# Mutating a nanobody against shikimate kinase

A lysine on a helix of shikimate kinase from Bacillota stood out at the binding site, ringed by aspartates and tyrosines of the starting nanobody. Every structure here was computed, and every effect came from comparing predicted interfaces, with nothing measured.

Target: MKNIVLIGIMGCGKTTIAKLLADKLQRPVIDTDEYIVEKYQQTIQEMFEVSEEYFRNKETEACKDIARLDGHIVSTGGGVVLNSLNIDYLKQNGIIIYIDRPIDNILIDVETSTRPLLKEGPQKLFDLKKQRHQLYLDACDAHLINNDTIENIIDKIMELIKK

Starting nanobody: AVQLQASGGGFVQPGGSLRLSCAASGFTFRNADMGWFRQAPGKEREFVSYISIIGGSTYYADSVKGRFTISRDNSKNTVYLQMNSLRAEDTATYYCAKDTGYYGSDGGPPIYYWGQGTQVTVSS

Backbone model:
Amino acid sequence: MKNIVLIGIMGCGKTTIAKLLADKLQRPVIDTDEYIVEKYQQTIQEMFEVSEEYFRNKETEACKDIARLDGHIVSTGGGVVLNSLNIDYLKQNGIIIYIDRPIDNILIDVETSTRPLLKEGPQKLFDLKKQRHQLYLDACDAHLINNDTIENIIDKIMELIKK
Amino acid sequence: AVQLQASGGGFVQPGGSLRLSCAASGFTFRNADMGWFRQAPGKEREFVSYISIIGGSTYYADSVKGRFTISRDNSKNTVYLQMNSLRAEDTATYYCAKDTGYYGSDGGPPIYYWGQGTQVTVSS
């Protein structure tokens, strides 16, 4: 049974979608960052204090480990697509779904949130999507737009995996 | 290793100007988004300004918009902060930052590499 792997930028809904989908399908959920923290007993911040390459190598090892799992719902860090090896591993036993949320919808959530990641202003989201959109498109097996209710995107994913 | 050396701080009267510099090494500078943050005693570190590699886009906190200008010189591996019309409220330690591009699965604070701070004191 293939894993279902969610990719996308921050604010696209990956973690929420993964949890709801896992509950609906009665499948386990795993988050790549949480896996890394648990396996190496270091925070992500501590890993970056060693070096960016140190963290990215652990991220690749995590993708390799997760590729051996069956039937998991996988939520990934937004930068997992920065190294194509990560995608190569995840595709070995997974369907990669790009959850594409329009920036306008993300910005609405920012205006109602106190999340510190968006203190640089809304233009950072446009730059981030500009940098990574094509990488997500190249990596994914399916490209789904998350511009409606949470139930809508879950239904789209359920129809996708039914085939 | 990433090294960021901020300089150019000092004591200045209100309405004055300072130019901060941040010399960078240990990474490919032209490929990095860069920023300036500041921290006053007893307060959290706060965003000041950011310069992106994409199109040279710049962003500013509302409190400094129109008074501060961020720029970069890729030939010198240096990012600058020109601070004009300084106010007492601008008194802080200013930190140069390199953006790692890390964001959690559904968000979370970005991770930056931080330089040594440089003190800016605005007082009459």

Residues were numbered sequentially along each chain, not by an antibody scheme. Each candidate was made from the parent, the best design up to that point.

1. D33F in CDR1 and S52A in CDR2 came first. The binder's D33 had formed a salt bridge with target K124 and a hydrogen bond with target Q131, while S52 had hydrogen-bonded to target D127. The double mutant looked like an improvement in predicted binding and became the parent. F33 packed against target K124, D127 and L128, and A52 against target D127. The helix may have offered more nonpolar surface than its charges suggested, although neither mutation was tested alone.

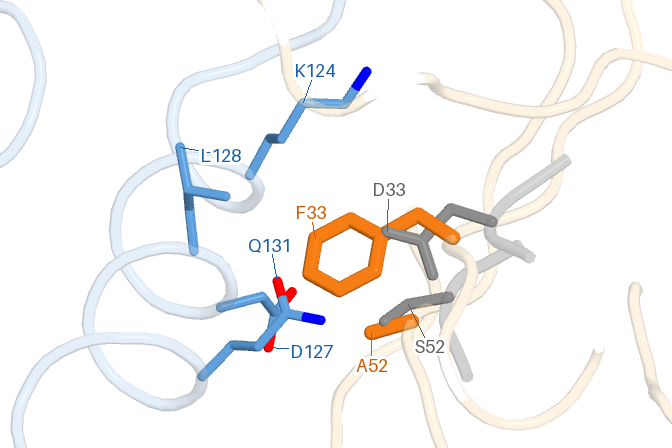
D33F and S52A beside target K124, D127, L128 and Q131, with old side chains gray, new ones orange and target residues blue. Throughout, dashed lines are the polar contacts of just the one model drawn; the text goes by what most predictions agree on, which may be fewer bonds.

2. A52G removed the methyl group resting on target D127, and G107E replaced a CDR3 glycine that grazed target M10. Benchmarked against the parent, the variant ranked far lower for predicted binding and was dropped. It could not be placed reliably on the target, so lost packing and a crowded CDR3 both remained possible causes.

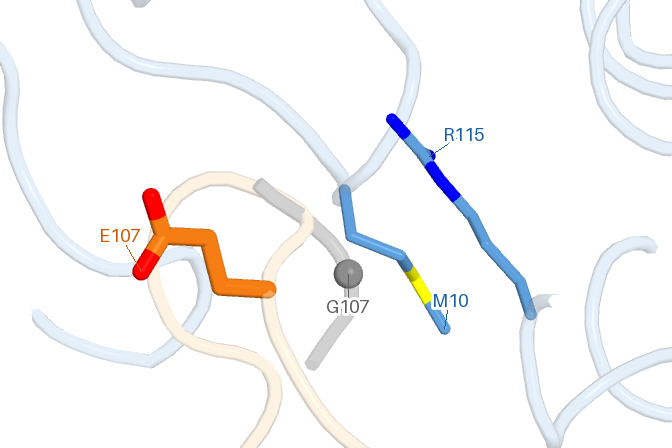
G107E overlaid on the parent's pose, near target M10 and R115.

3. N31Y changed a CDR1 residue with a backbone hydrogen bond to target Q131, and T100N changed a CDR3 residue lying against target F48. When both were introduced, predicted binding declined sharply, and the parent was kept. No dependable complex emerged. A polar amide may have suited the phenylalanine ring poorly, but the pair did not separate the effects.

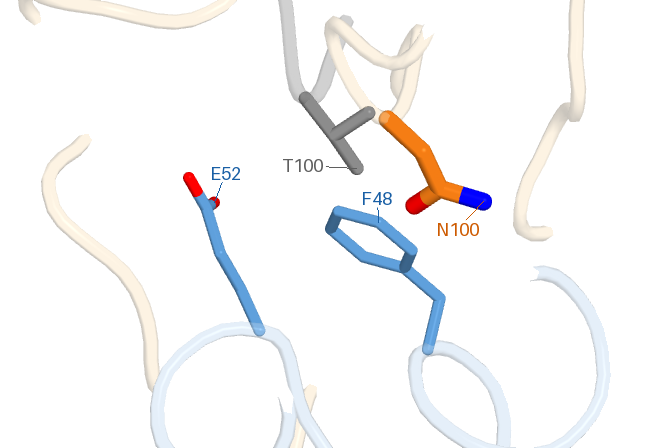
T100N near target F48 and E52.

4. N31Y was then tried alone, at the same backbone link to target Q131. With the parent as the baseline, it greatly lowered predicted affinity and was discarded. The binding mode was again uncertain, and the contacts did not explain why, since tyrosine has the same backbone groups. N31Y could thus account for the previous loss, leaving T100N unjudged.

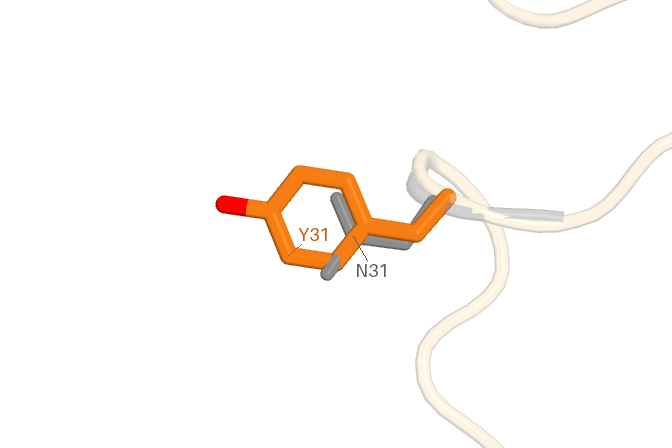
N31Y, with no target residue close enough to be drawn.

5. G55T replaced a CDR2 glycine that had a backbone hydrogen bond to target K130. Honestly, the mutant looked like a wash in the prediction, and the parent stayed. T55 only brushed target D127. Elsewhere, binder Y59 reached target P122 and binder D106 reached target T15, while packing on target K124 and E52 diminished. Gains and losses plausibly cancelled.

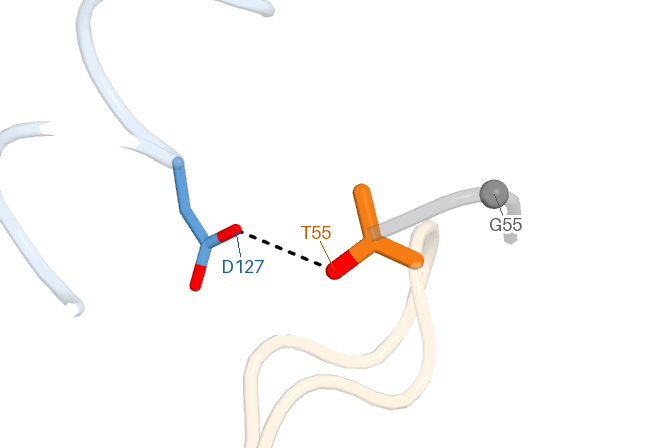
G55T beside target D127.

6. Y59W enlarged a CDR2 ring lying across target E120, G121 and Q123, and T100H altered the contact with target F48. Against the parent, this candidate ranked far lower for modelled binding and was set aside. Either bulkier side chain might have fitted badly, but there was no trustworthy structure to check.

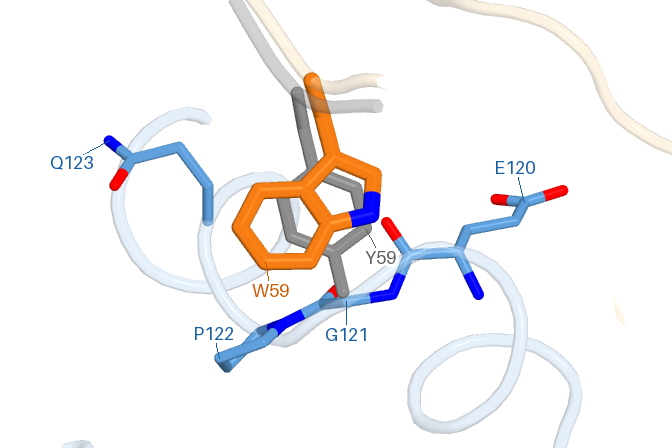
Y59W with target E120, G121, P122 and Q123.

7. T100K, Y103R and Y112N all changed CDR3. T100 had touched target F48, Y103 had nestled against target M10, K124 and L128, and Y112 had hydrogen-bonded to target E120 and K124. When these entered the parent, predicted binding fell steeply, and none was kept. The complex was unresolved, though added positive charge near target K124 and the loss of the tyrosine contacts were reasonable suspects.

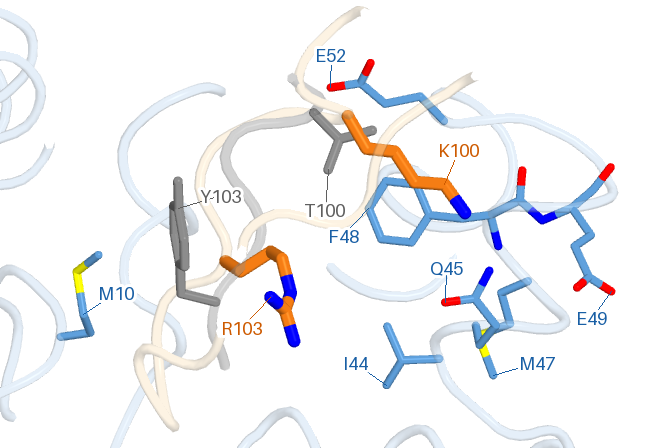
Y103R and T100K overlaid on the parent's pose, near target M10, I44, F48 and E52.

8. Y103F removed only the hydroxyl from a ring that packed against target M10, K124 and L128 and hydrogen-bonded to that lysine. Relative to the parent, it lowered expected affinity and was rejected. F103 kept target M10 but shifted toward target I9, G78 and R132, and binder Y112 also lost its bond to target K124. The hydroxyl probably helped hold the ring beside the lysine.

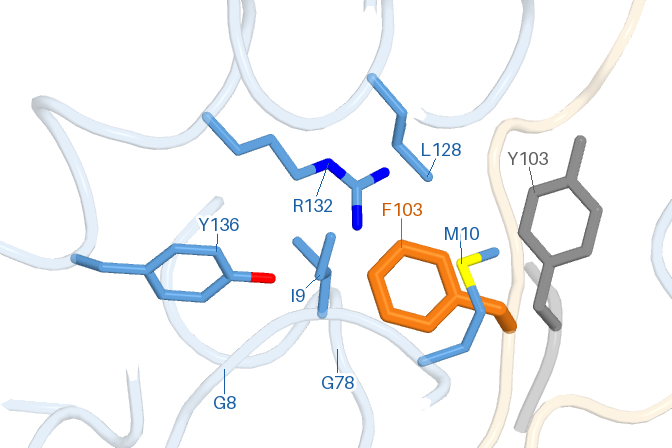
Y103F among target I9, M10, G78, L128 and R132.

9. F33T, Y102M and Y112N each removed an aromatic ring. F33 had covered target K124, D127 and L128, and Y112 had bonded to target E120 and K124. Y102, in CDR3, had hydrogen-bonded to the target's D33 and sat against its I44, F48 and F55. The mutant looked like a long step backward in predicted binding and was abandoned. No convincing arrangement was found, perhaps because smaller side chains could not fill the vacated spaces.

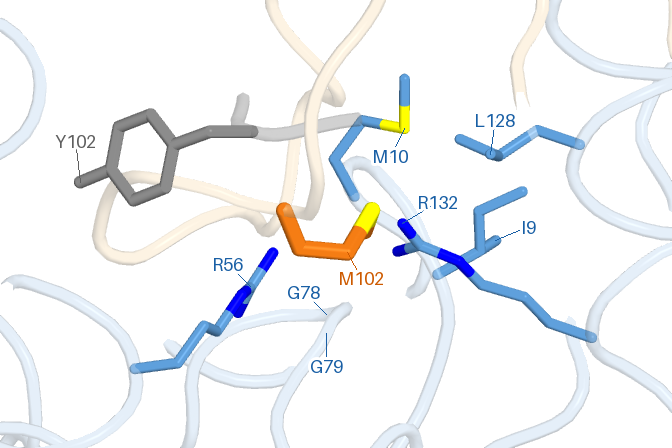
Y102M overlaid on the parent's pose, near target M10, R56, L128 and R132.

10. F33S and Y102M again replaced the rings facing target K124 and F48, respectively, but left binder Y112 intact. Benchmarked against the parent, the variant ranked far lower for computed binding and went no further. Its placement was also unreliable. Keeping Y112 was not enough, which suggested that at least one of the replaced rings mattered.

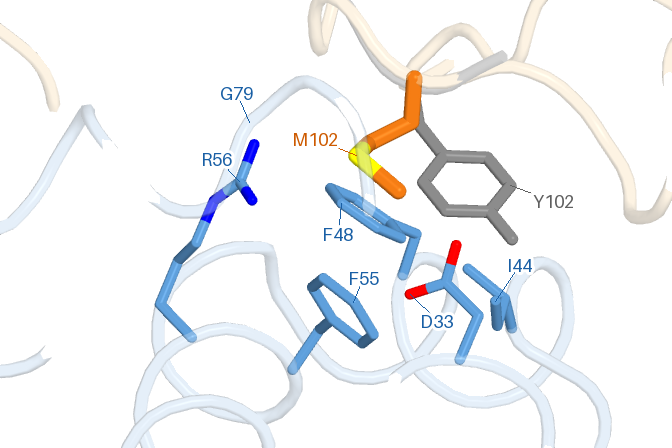
Y102M with target D33, I44, F48 and F55.

11. T28D, G55T and S105V came together. T28 in CDR1 had no lasting target contact, G55 had its backbone bond to target K130, and S105 in CDR3 had hydrogen-bonded to target D31. When they were introduced, predicted binding improved, giving a new parent. D28 still lacked a steady partner, T55 skimmed target D127, and V105 packed against target D31, D33 and T76. Valine's packing was one plausible contributor, but this candidate did not isolate it.

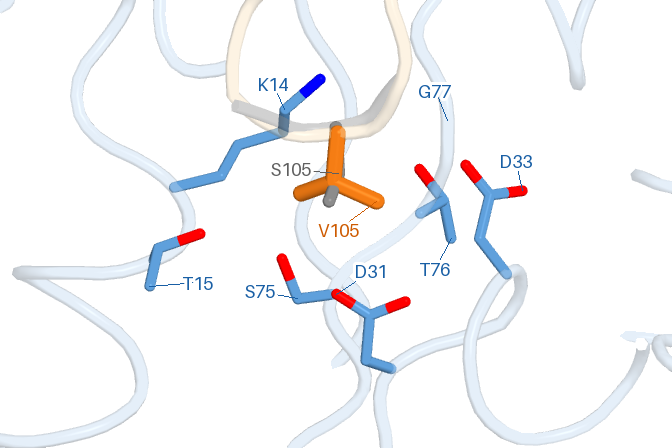
S105V near target D31, D33 and T76.

12. V105S reverted the valine lying against target D31, D33 and T76. With the new parent as the baseline, it lowered predicted affinity, so valine stayed. Serine recovered its hydrogen bond to target D31, which in this background was apparently worth less than valine's packing.

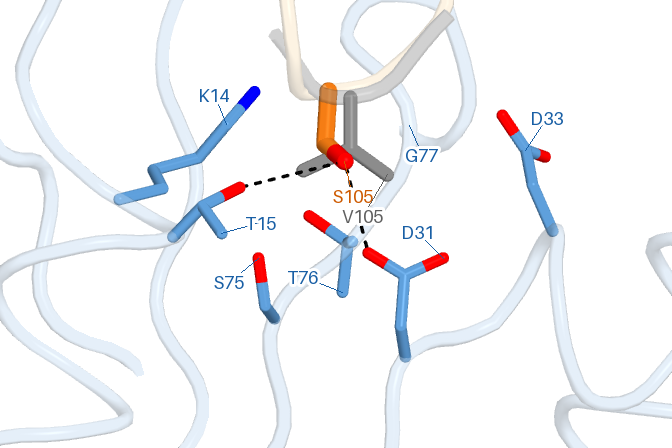
V105S near target D31, D33 and T76.

13. I54D, at a CDR2 position with no persistent target contact, accompanied V105S, which again removed the valine from target D31, D33 and T76. This mutant looked like an improvement in modelled binding and became the parent. D54 hydrogen-bonded to target Q131, while S105 now lightly touched target M10, G11 and T15. Only I54D distinguished this candidate from the previous one, so the new bond to glutamine probably helped, though serine's different setting may also have contributed.

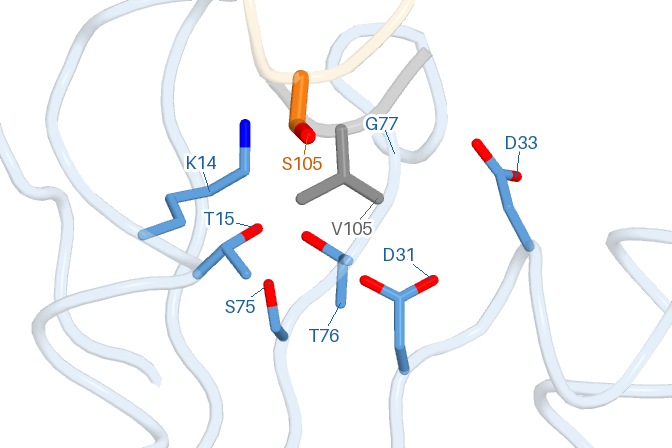
V105S with target K14, T15, D31 and D33.

14. T100V swapped a hydroxyl for a methyl on the side chain touching target F48. Compared with the parent, the variant ranked higher for predicted binding and replaced it. V100 kept that contact, and binder S105 gained a backbone-to-backbone hydrogen bond with target G11. A nonpolar group of nearly the same shape likely suited the aromatic ring better.

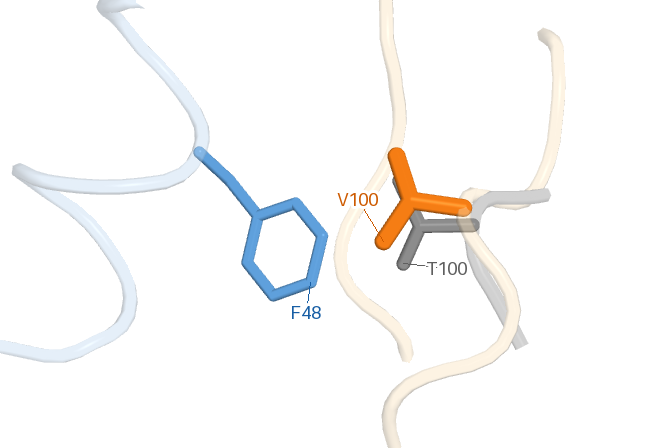
T100V beside target F48.

15. Y102F, D106W and Y112N altered CDR3. Y102 had hydrogen-bonded to target D33 amid target I44, F48 and F55, D106 had no stable partner, and Y112 had bonded to target E120 and K124. When all were introduced, predicted binding declined severely, and the parent stood. Without a credible complex, lost hydrogen bonds could not be told apart from tryptophan's bulk as the cause.

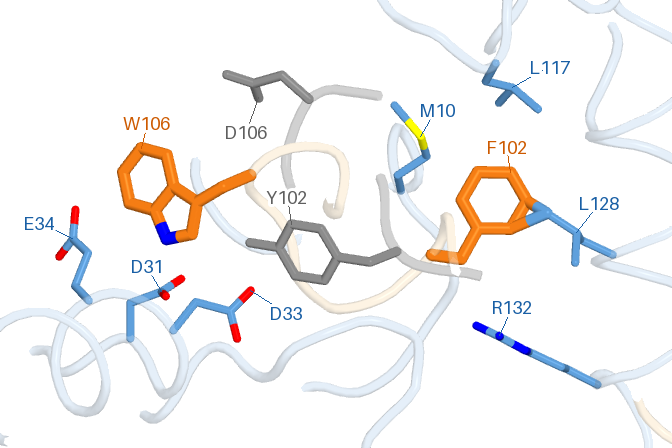
Y102F and D106W near target M10, D31, D33 and R132.

The best design was candidate 14, carrying T28D, D33F, S52A, I54D, G55T and T100V. It ranked far above the start for predicted binding, and its interface was modelled with confidence.

Final nanobody: AVQLQASGGGFVQPGGSLRLSCAASGFDFRNAFMGWFRQAPGKEREFVSYIAIDTGSTYYADSVKGRFTISRDNSKNTVYLQMNSLRAEDTATYYCAKDVGYYGSDGGPPIYYWGQGTQVTVSS

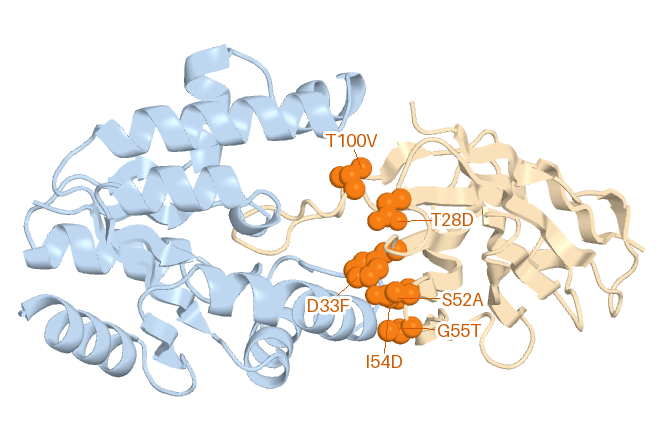
The final complex, with the target pale blue, the binder pale orange and the side chains that differ from the start as orange spheres.

Around target K124, the predictions favored aromatic packing combined with polar partners. Binder F33 and Y103 lay against the lysine, D99 paired with its charge, and Y112 hydrogen-bonded to it and to target E120. Along the same helix, a small A52 met target D127, and an aspartate at binder position 54 suited target Q131. The hydrophobic patch around target F48 held binder V100, Y102, I111 and Y113, with compact, nonpolar valine preferred to threonine at 100. Binder position 55 tolerated threonine, and the valine that helped at 105 was not needed for the gain seen with D54.

The predictions argued directly against tyrosine at binder position 31 and phenylalanine at 103. They also disfavored every candidate that replaced binder F33, Y102 or Y112, or put asparagine, histidine or lysine at 100, although those mutations were only tried in combination.